Scientist: The site on this Bacillota RNA 2',3'-cyclic phosphodiesterase mixes arginines, glutamates and aromatic rings, so a binder has to accommodate both kinds of charge while covering nonpolar surface.

The target sequence is: MRLFVAAVPGEELLAALVQAQEDLRRLGGRGNFSARENLHLTLAFLGETDRPDGARRALSRLTGSPLALWAEGLGRFRRPEGDLCWAGIRPSPPLEAVARRLAGLLGEEGFSLEERPFRPHLTLARRLSLPGGWTPRLEALLPPTPWRVERLDLMESTRREGRLRYRSLQSFPLAEG

The starting 65-residue minibinder is: QFTYEELIDLLYALRDAAIEENSEAAEKLYKKVAKLLRSSGNGFSISSPELEKLLKEAEKVLKKR

Computed backbone of the complex, before any changes:
Amino acid sequence: MRLFVAAVPGEELLAALVQAQEDLRRLGGRGNFSARENLHLTLAFLGETDRPDGARRALSRLTGSPLALWAEGLGRFRRPEGDLCWAGIRPSPPLEAVARRLAGLLGEEGFSLEERPFRPHLTLARRLSLPGGWTPRLEALLPPTPWRVERLDLMESTRREGRLRYRSLQSFPLAEG
Amino acid sequence: QFTYEELIDLLYALRDAAIEENSEAAEKLYKKVAKLLRSSGNGFSISSPELEKLLKEAEKVLKKR
């Protein structure tokens, strides 16, 4: 199973993300746009493993309060094949702390987490090309949007009937502390 | 030579491909790039034969769907 830990957008953020994708298309953007149901913030990538119970134990030990985040702005990871376009998250020490604690708990269960630095984002499109190229004005297509993260999901990336599907194996609430 | 930011861009493109395409090849390359970034520490230019080989492999994987 290929596993990752994610926060799933609430309806307000989801609507804003979909609107940004539509605006990119309206500007002539071409690429692979993420399906609405697949939009997420990845907190940890576990990779291929046969040990989902280790991940469950780590997430069960993760304590903390719901996160009050702000999604704002579009950005990109620049690639020759076309950019990976994302929605940004305002810097959040509580989010960084949750990600660091989660990585520590997963490490205790034997998962090796390799991400550095922490760049939280929600992927909107891959292999993106625009007729006029990327301009800083595109950043405003995602206005400041509040997002309360109340749970994390242990997700599986799988293929069924030749299609990519994300499946939540378990949801873990961020309990009020 | 690759800048630190270009390696970050590559890292997250590989992670995306591993998740969105369920790609074992992308996952293996992601782990190698992540390890290189961890040992490098900060934003500077990196050049080595190992890095050049890694970048060629990543190009092939990320160009394929």

Colleague: All the structures and binding effects here come from computation, not measurement. In the starting model, the binder's first helix lies along the site, with further contacts from the second helix and the end of the third.

Scientist: If Arg15Gln and Asn42Arg were made in the binder, would binding suffer?

Colleague: No, predicted binding improves, and this becomes the running best. In helix 1, Gln15 keeps the arginine's contact with target Phe45, gives up target Thr42 and the Glu115 salt bridge, and hydrogen-bonds to target Arg116. A neutral amide may suit that mixed-charge patch. Binder loop position 42 makes no lasting contact either way, though its contribution cannot be separated.

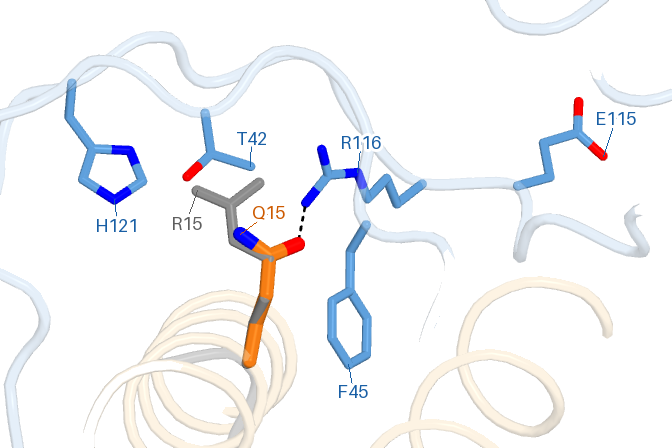
Arg15Gln, with the old side chain gray, the new one orange, and target residues including Phe45, Glu115 and Arg116 blue. Here and below, any dashes link polar atoms that lie close in one sampled model; a bond that most other predictions lack is treated as absent in the text.

Scientist: Following Leu11His, Gln15Arg, Lys31Glu and Ala34Gly, how does the binder compare with the running best?

Colleague: It is predicted to bind comparably, so none is kept. His11 adds a hydrogen bond to target Arg116, while Arg15 loses one and brings a like charge close. In helix 2, positions 31 and 34 both let go of target Glu114. Gains and losses may cancel.

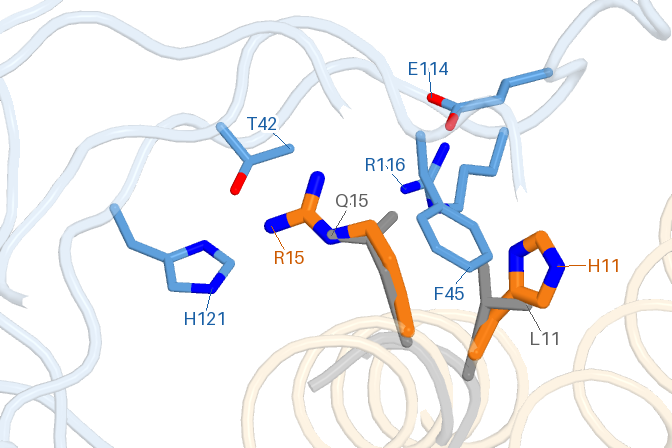
Gln15Arg and Leu11His near target Thr42, Phe45 and Arg116.

Scientist: Is the variant with Tyr12Arg and Ala34Ile better, worse or the same?

Colleague: Far worse, by prediction. Tyr12, in helix 1, rests against target Phe77, Arg116, Arg119 and His121 and hydrogen-bonds to the Pro117 backbone. Arg12 touches only target Trp86 and His121. Ile34 adds contact with target Arg116, so losing the ring seems the likelier cause.

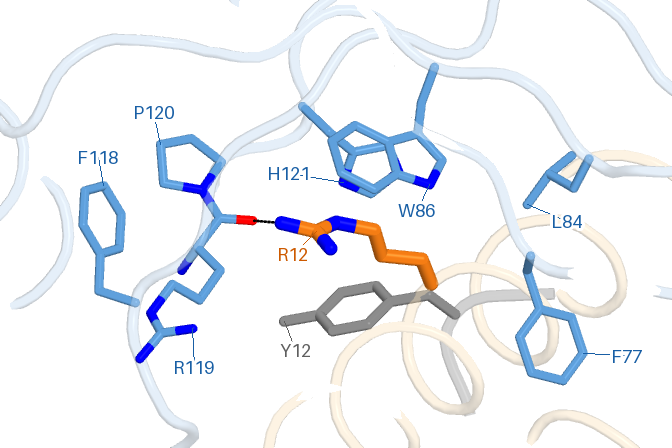
Tyr12Arg among target Phe77, Trp86, Arg119 and His121.

Scientist: Suppose Tyr12Leu, Ile19Leu, Ser23Asp and Arg38Leu were present. Would this be a poorer binder?

Colleague: Yes, a much poorer one in the model. Leu12 retains most of the tyrosine's packing but has no hydroxyl to offer the target backbone. Leu19, further along helix 1, trades target Tyr166 for Arg2. Binder loop position 23 still only grazes that arginine, and Leu38 settles against target Glu115. The missing hydroxyl and the altered shape at position 19 are both plausible costs.

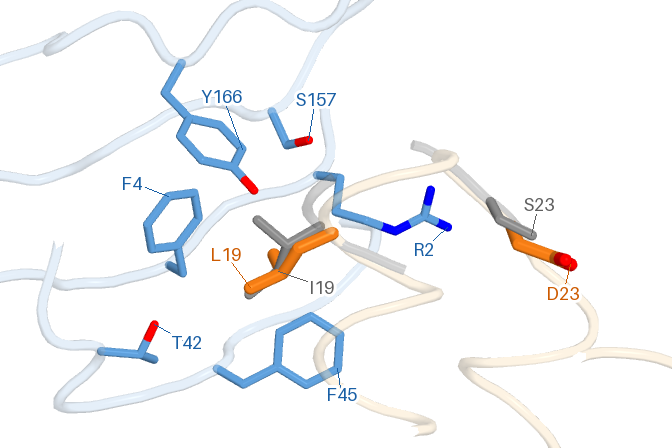
Ile19Leu and Ser23Asp with target Arg2, Phe4, Phe45 and Tyr166.

Scientist: Describe the change in predicted affinity from Glu5Asp, Ile19Leu, Glu27Asp and Glu59Lys.

Colleague: Predicted affinity falls sharply. In helix 2, Asp27 keeps the salt bridge to target Arg2 but loses the glutamate's packing against target Phe45, Gly47 and Glu48, and its bond to the Glu48 backbone. That suggests reach matters as well as charge. Asp5 still pairs with target Arg119, Leu19 keeps its partners, and binder position 59 stays clear. However, Ile19Leu also appears in the previous step, so it remains suspect.

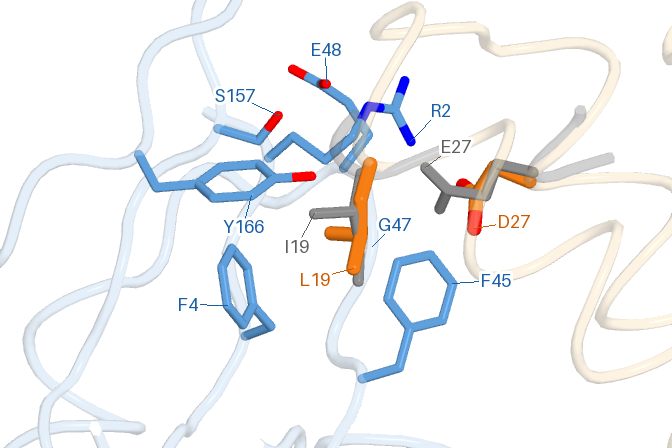
Ile19Leu and Glu27Asp beside target Arg2, Phe45, Gly47 and Glu48.

Scientist: Do Leu11Arg, Ala13Val, Gln15Arg and Glu24Asp weaken or strengthen the association?

Colleague: They strengthen it in the prediction, and all four carry forward into the running best. Where Leu11 leans on target Arg116, Arg11 hydrogen-bonds to the backbone of target Glu114 and Arg116. Val13 extends alanine's contact with target Arg79 to the nonpolar Phe77 and Leu84. Arg15 recovers its salt bridge to target Glu115, and Asp24, in helix 2, forms one with target Arg2 despite the nearby Glu48. Binder Asp16 also shifts from target Arg126 to His121 and Thr123. No single substitution can take the credit.

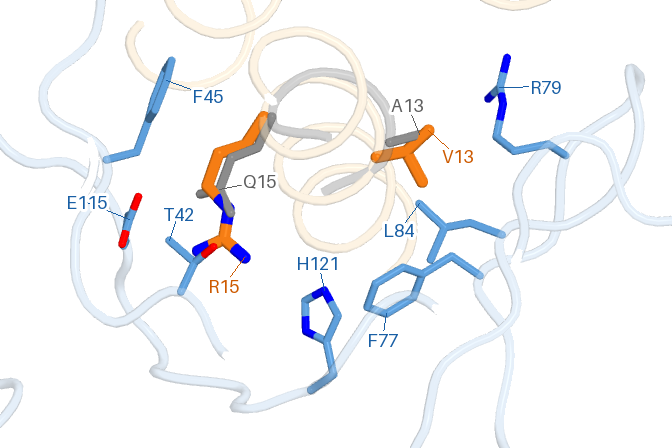
Gln15Arg and Ala13Val with target Phe45, Phe77, Leu84 and Glu115.

Scientist: Is the variant with Tyr12His, Asp16Ser, Ala18Ile and Glu20Tyr better, worse or the same as that running best?

Colleague: Its computed binding is far worse. All four sit in helix 1. His12 loses the tyrosine's bonds to the target backbone, and Ser16 loses the aspartate's bonds to target His121 and Thr123. Tyr20 gains packing around target His40 and Tyr166 but forfeits the Arg126 salt bridge, while Ile18 reaches target Arg2. Added bulk apparently does not make up for the lost polar contacts.

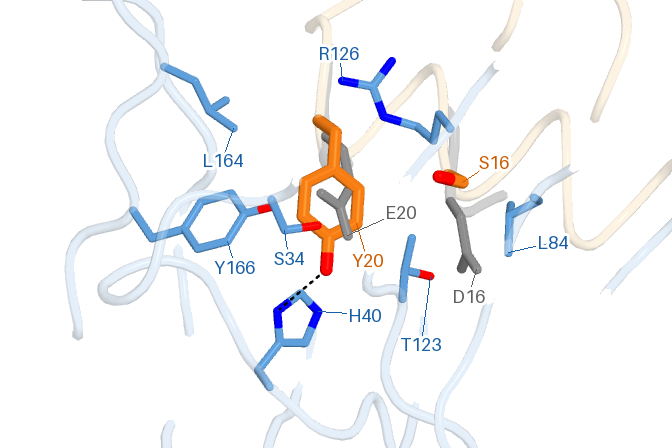
Glu20Tyr and Asp16Ser near target His40, Thr123, Arg126 and Tyr166.

Scientist: Would binding suffer with just Ala18Glu and Glu20Asn?

Colleague: Yes, it is predicted to suffer greatly. Glu18 bonds to target Arg2 through its own backbone but loses alanine's contact with target Phe45, a ring that probably makes a poor neighbour for a carboxylate. Asn20 leaves target Ser34, Thr123 and Arg126 for Tyr166. Either change could be responsible.

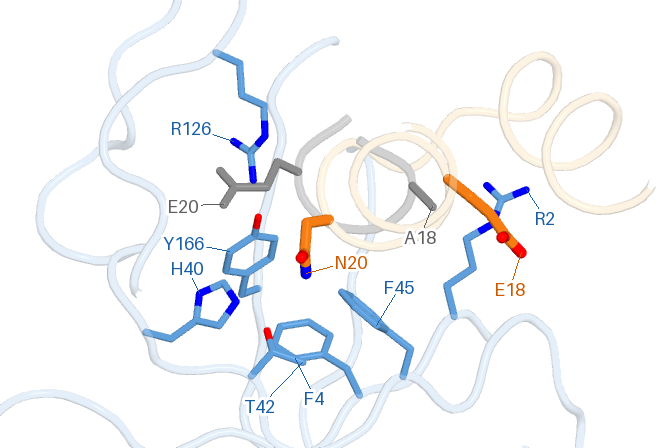
Glu20Asn and Ala18Glu with target Arg2, Phe45, Arg126 and Tyr166.

Scientist: How does the binder compare following Val13Glu, Arg15Gln, Ala18Asp and Ala34Asn?

Colleague: It is expected to bind far worse. The model cannot place it reliably, so there are no new contacts to explain the result. In the running best, Val13 touches target Phe77 and Leu84, and Ala18 touches target Phe45, so acids may be ill suited to both spots.

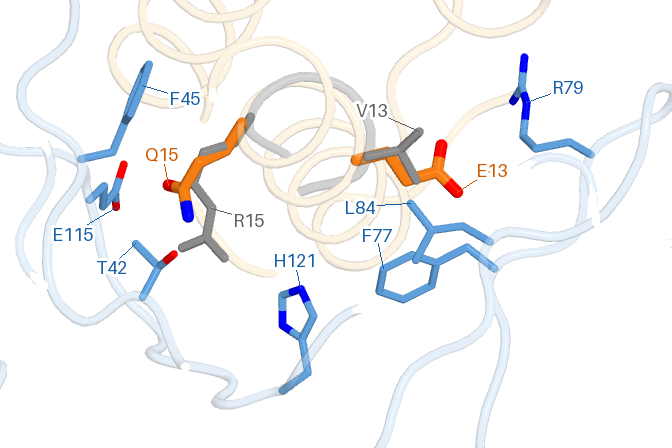
Val13Glu and Arg15Gln, shown with target Phe45, Phe77, Leu84 and Glu115.

Scientist: Suppose the binder carried Asp9Glu, Val13Pro, Arg38Lys and Glu59Gln. Would it be poorer?

Colleague: Yes, much poorer by prediction. Glu9 and Pro13 keep the same target partners, Lys38 loses the arginine's salt bridge to target Glu114, and Gln59 meets target Pro80. Proline lacks the backbone amide hydrogen that a helix relies on, so it may strain helix 1 in a way these contacts do not show.

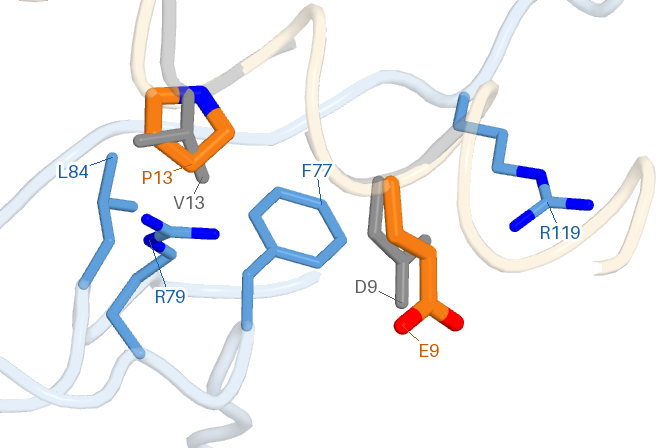
Val13Pro and Asp9Glu beside target Phe77, Arg79, Leu84 and Arg119.

Scientist: What happens to predicted affinity with Ala18Ser, Glu20Lys, Asn22Asp and Lys64Arg?

Colleague: Predicted affinity drops steeply. Lys20 finds hydrogen bonds to target His40 and Thr42 but abandons the Arg126 salt bridge, and Ser18 slips off target Phe45. In the binder's loops, Asp22 swaps hydrogen bonds to target Arg2 for a salt bridge, while Arg64 loses a backbone bond to target Arg127 and sets a like charge beside it. Reversing the charge near target Arg126 may be costly, though this step does not isolate it.

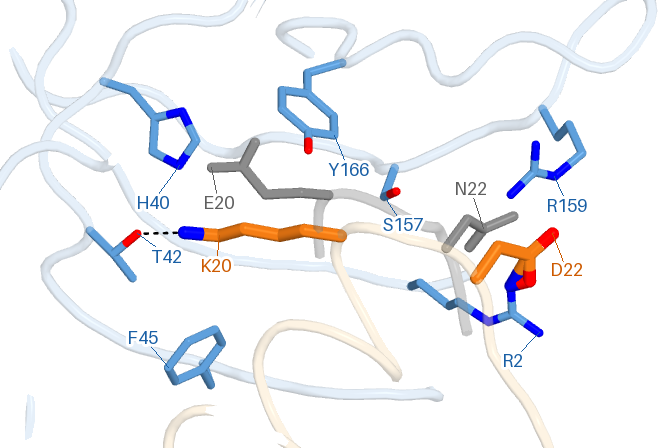
Glu20Lys and Asn22Asp with target Arg2, His40, Thr42 and Tyr166.

Scientist: Do Asp9Met and Ala18Val strengthen the association or weaken it?

Colleague: They weaken the modelled association. Met9, in helix 1, still touches target Phe77 but cannot form the aspartate's salt bridge to target Arg119. Val18 keeps target Phe45 and adds Arg2. Binder Asp16 and Glu20 each lose a hydrogen bond as well, so the lost charge or the extra bulk may alter how the helix sits.

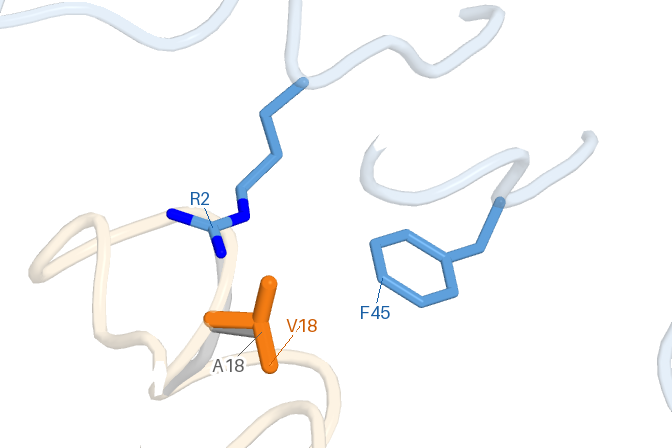
Ala18Val next to target Arg2 and Phe45.

Scientist: If Ala18Ser and Glu21Gln were made, would binding suffer?

Colleague: No, it is predicted to hold steady, and the running best stays. Ser18 keeps contact with target Phe45 here, so a small polar residue seems tolerable. Gln21, at the end of helix 1, loses salt bridges to target Arg126 and Arg127 but hydrogen-bonds to the former.

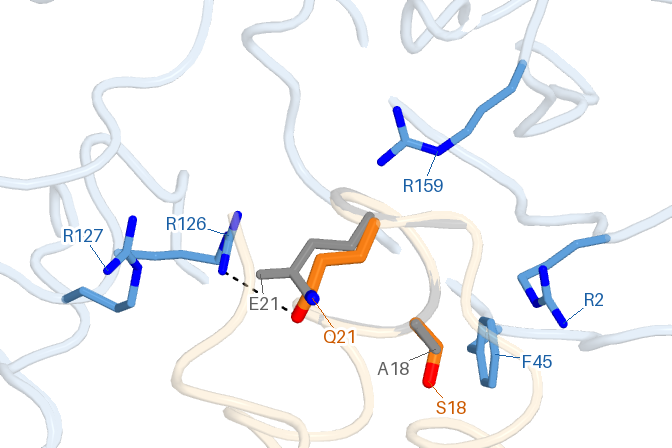
Glu21Gln and Ala18Ser with target Phe45, Arg126 and Arg127.

Scientist: Following Asp9Glu and Glu21Val, how does it compare?

Colleague: Computed binding is comparable, and neither is kept. Glu9 stays on target Phe77 without the Arg119 salt bridge, and Val21 merely brushes target Arg126 and Arg159. The salt bridges from both binder positions therefore look dispensable, which makes that lost bridge alone a weak explanation for the earlier step with Asp9Met.

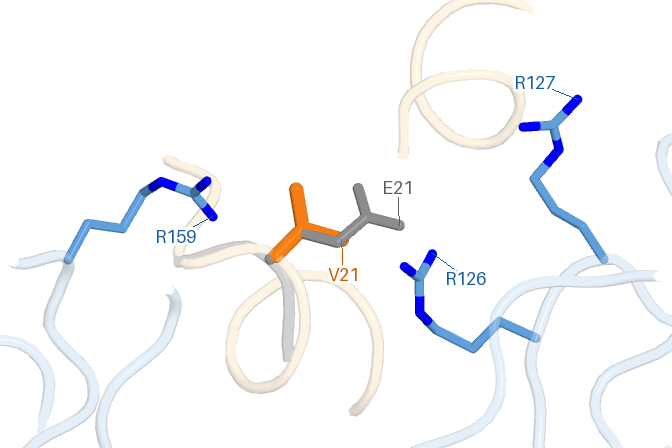
Glu21Val near target Arg126, Arg127 and Arg159.

Scientist: Is the variant with Glu20Met and Leu62Val better, worse or the same?

Colleague: Worse, in the prediction. Met20 lies against target Thr123 and Arg126 but lacks the glutamate's salt bridge and its hydrogen bond to target Ser34. Val62, in helix 3, preserves leucine's contacts with target Glu81 and Arg127, so lost polarity at position 20 is the likelier cause.

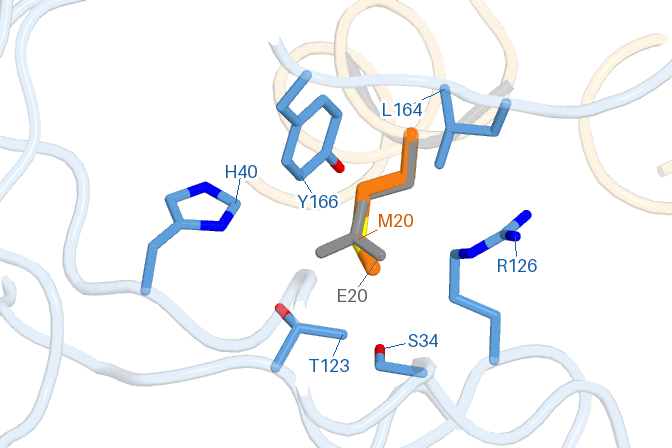
Glu20Met among target Ser34, Thr123 and Arg126.

Scientist: Suppose Arg11Met, Glu20Ser, Leu55Arg and Arg65Phe were present. Would the binder be poorer?

Colleague: No, it is predicted to be about as good, leaving the running best unchanged. Met11 touches target Glu115 but loses the arginine's bonds to the target backbone. Ser20 hydrogen-bonds to target Arg126, and binder Asp16 takes over the salt bridge, which may compensate. Binder position 55 stays off the interface, and Phe65 keeps the bond from its own backbone to target Arg127.

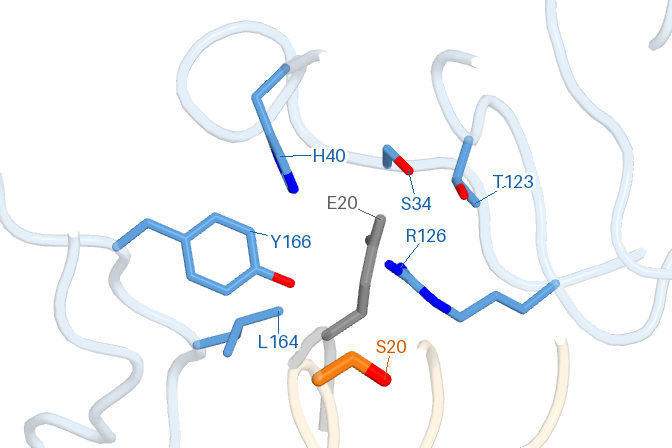
Glu20Ser with target Ser34, Thr123 and Arg126.

Scientist: Describe the change in predicted affinity from Arg11Asp and Glu59Leu.

Colleague: Predicted affinity falls. Asp11 gains a salt bridge to target Arg116 but loses the bonds to the target backbone, while Leu59 only skims the surface, much as the glutamate does. Methionine loses those bonds too without an overall penalty, so the trouble may be an acid near target Glu114 and Glu115.

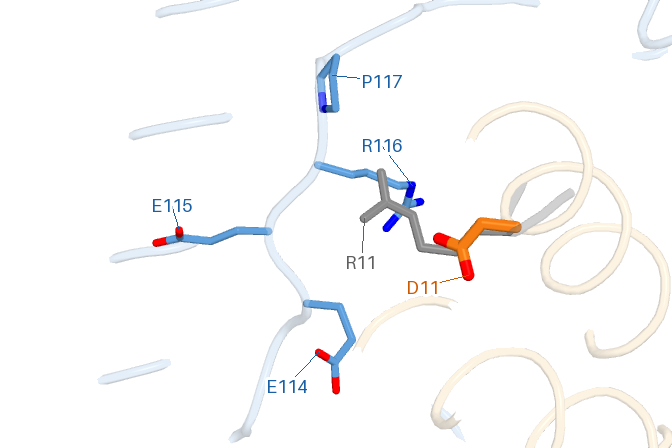
Arg11Asp beside target Glu114, Glu115 and Arg116.

Scientist: Which design is best overall?

Colleague: The one from the sixth step, predicted to bind far better than the start. It carries Leu11Arg, Ala13Val, Glu24Asp and Asn42Arg, with binder position 15 back to arginine.

Its sequence is: QFTYEELIDLRYVLRDAAIEENSDAAEKLYKKVAKLLRSSGRGFSISSPELEKLLKEAEKVLKKR

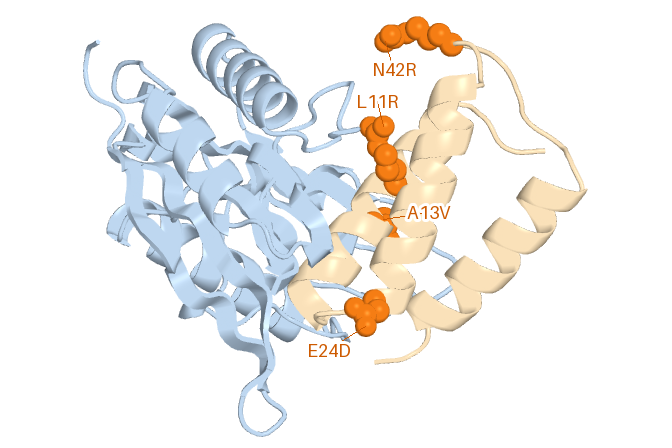
The whole final complex, with the target pale blue, the binder pale orange and side chains that differ from the start as orange spheres.

Scientist: So what does this target want from a binder?

Colleague: The predictions favor a first helix that combines close packing with well-placed polar groups, although substitutions always come in groups here, so each preference is an inference. They favor Tyr12 for its ring and hydroxyl, Val13 against target Phe77 and Leu84, and a small residue at 18 with Ile19 over target Phe45. They also favor Arg11 and Arg15 by target Glu114 and Glu115, Asp16 by target His121 and Thr123, and a residue at 20 that can bond to target Arg126. On helix 2, Asp24 and the longer Glu27 pair with target Arg2.

Binder position 21 looks permissive, and 11 accepts a neutral side chain. The predictions argue against replacing Tyr12, shortening Glu27, putting proline at 13, placing acids at 11, 13 or 18, or using a positive or bulky nonpolar residue at 20.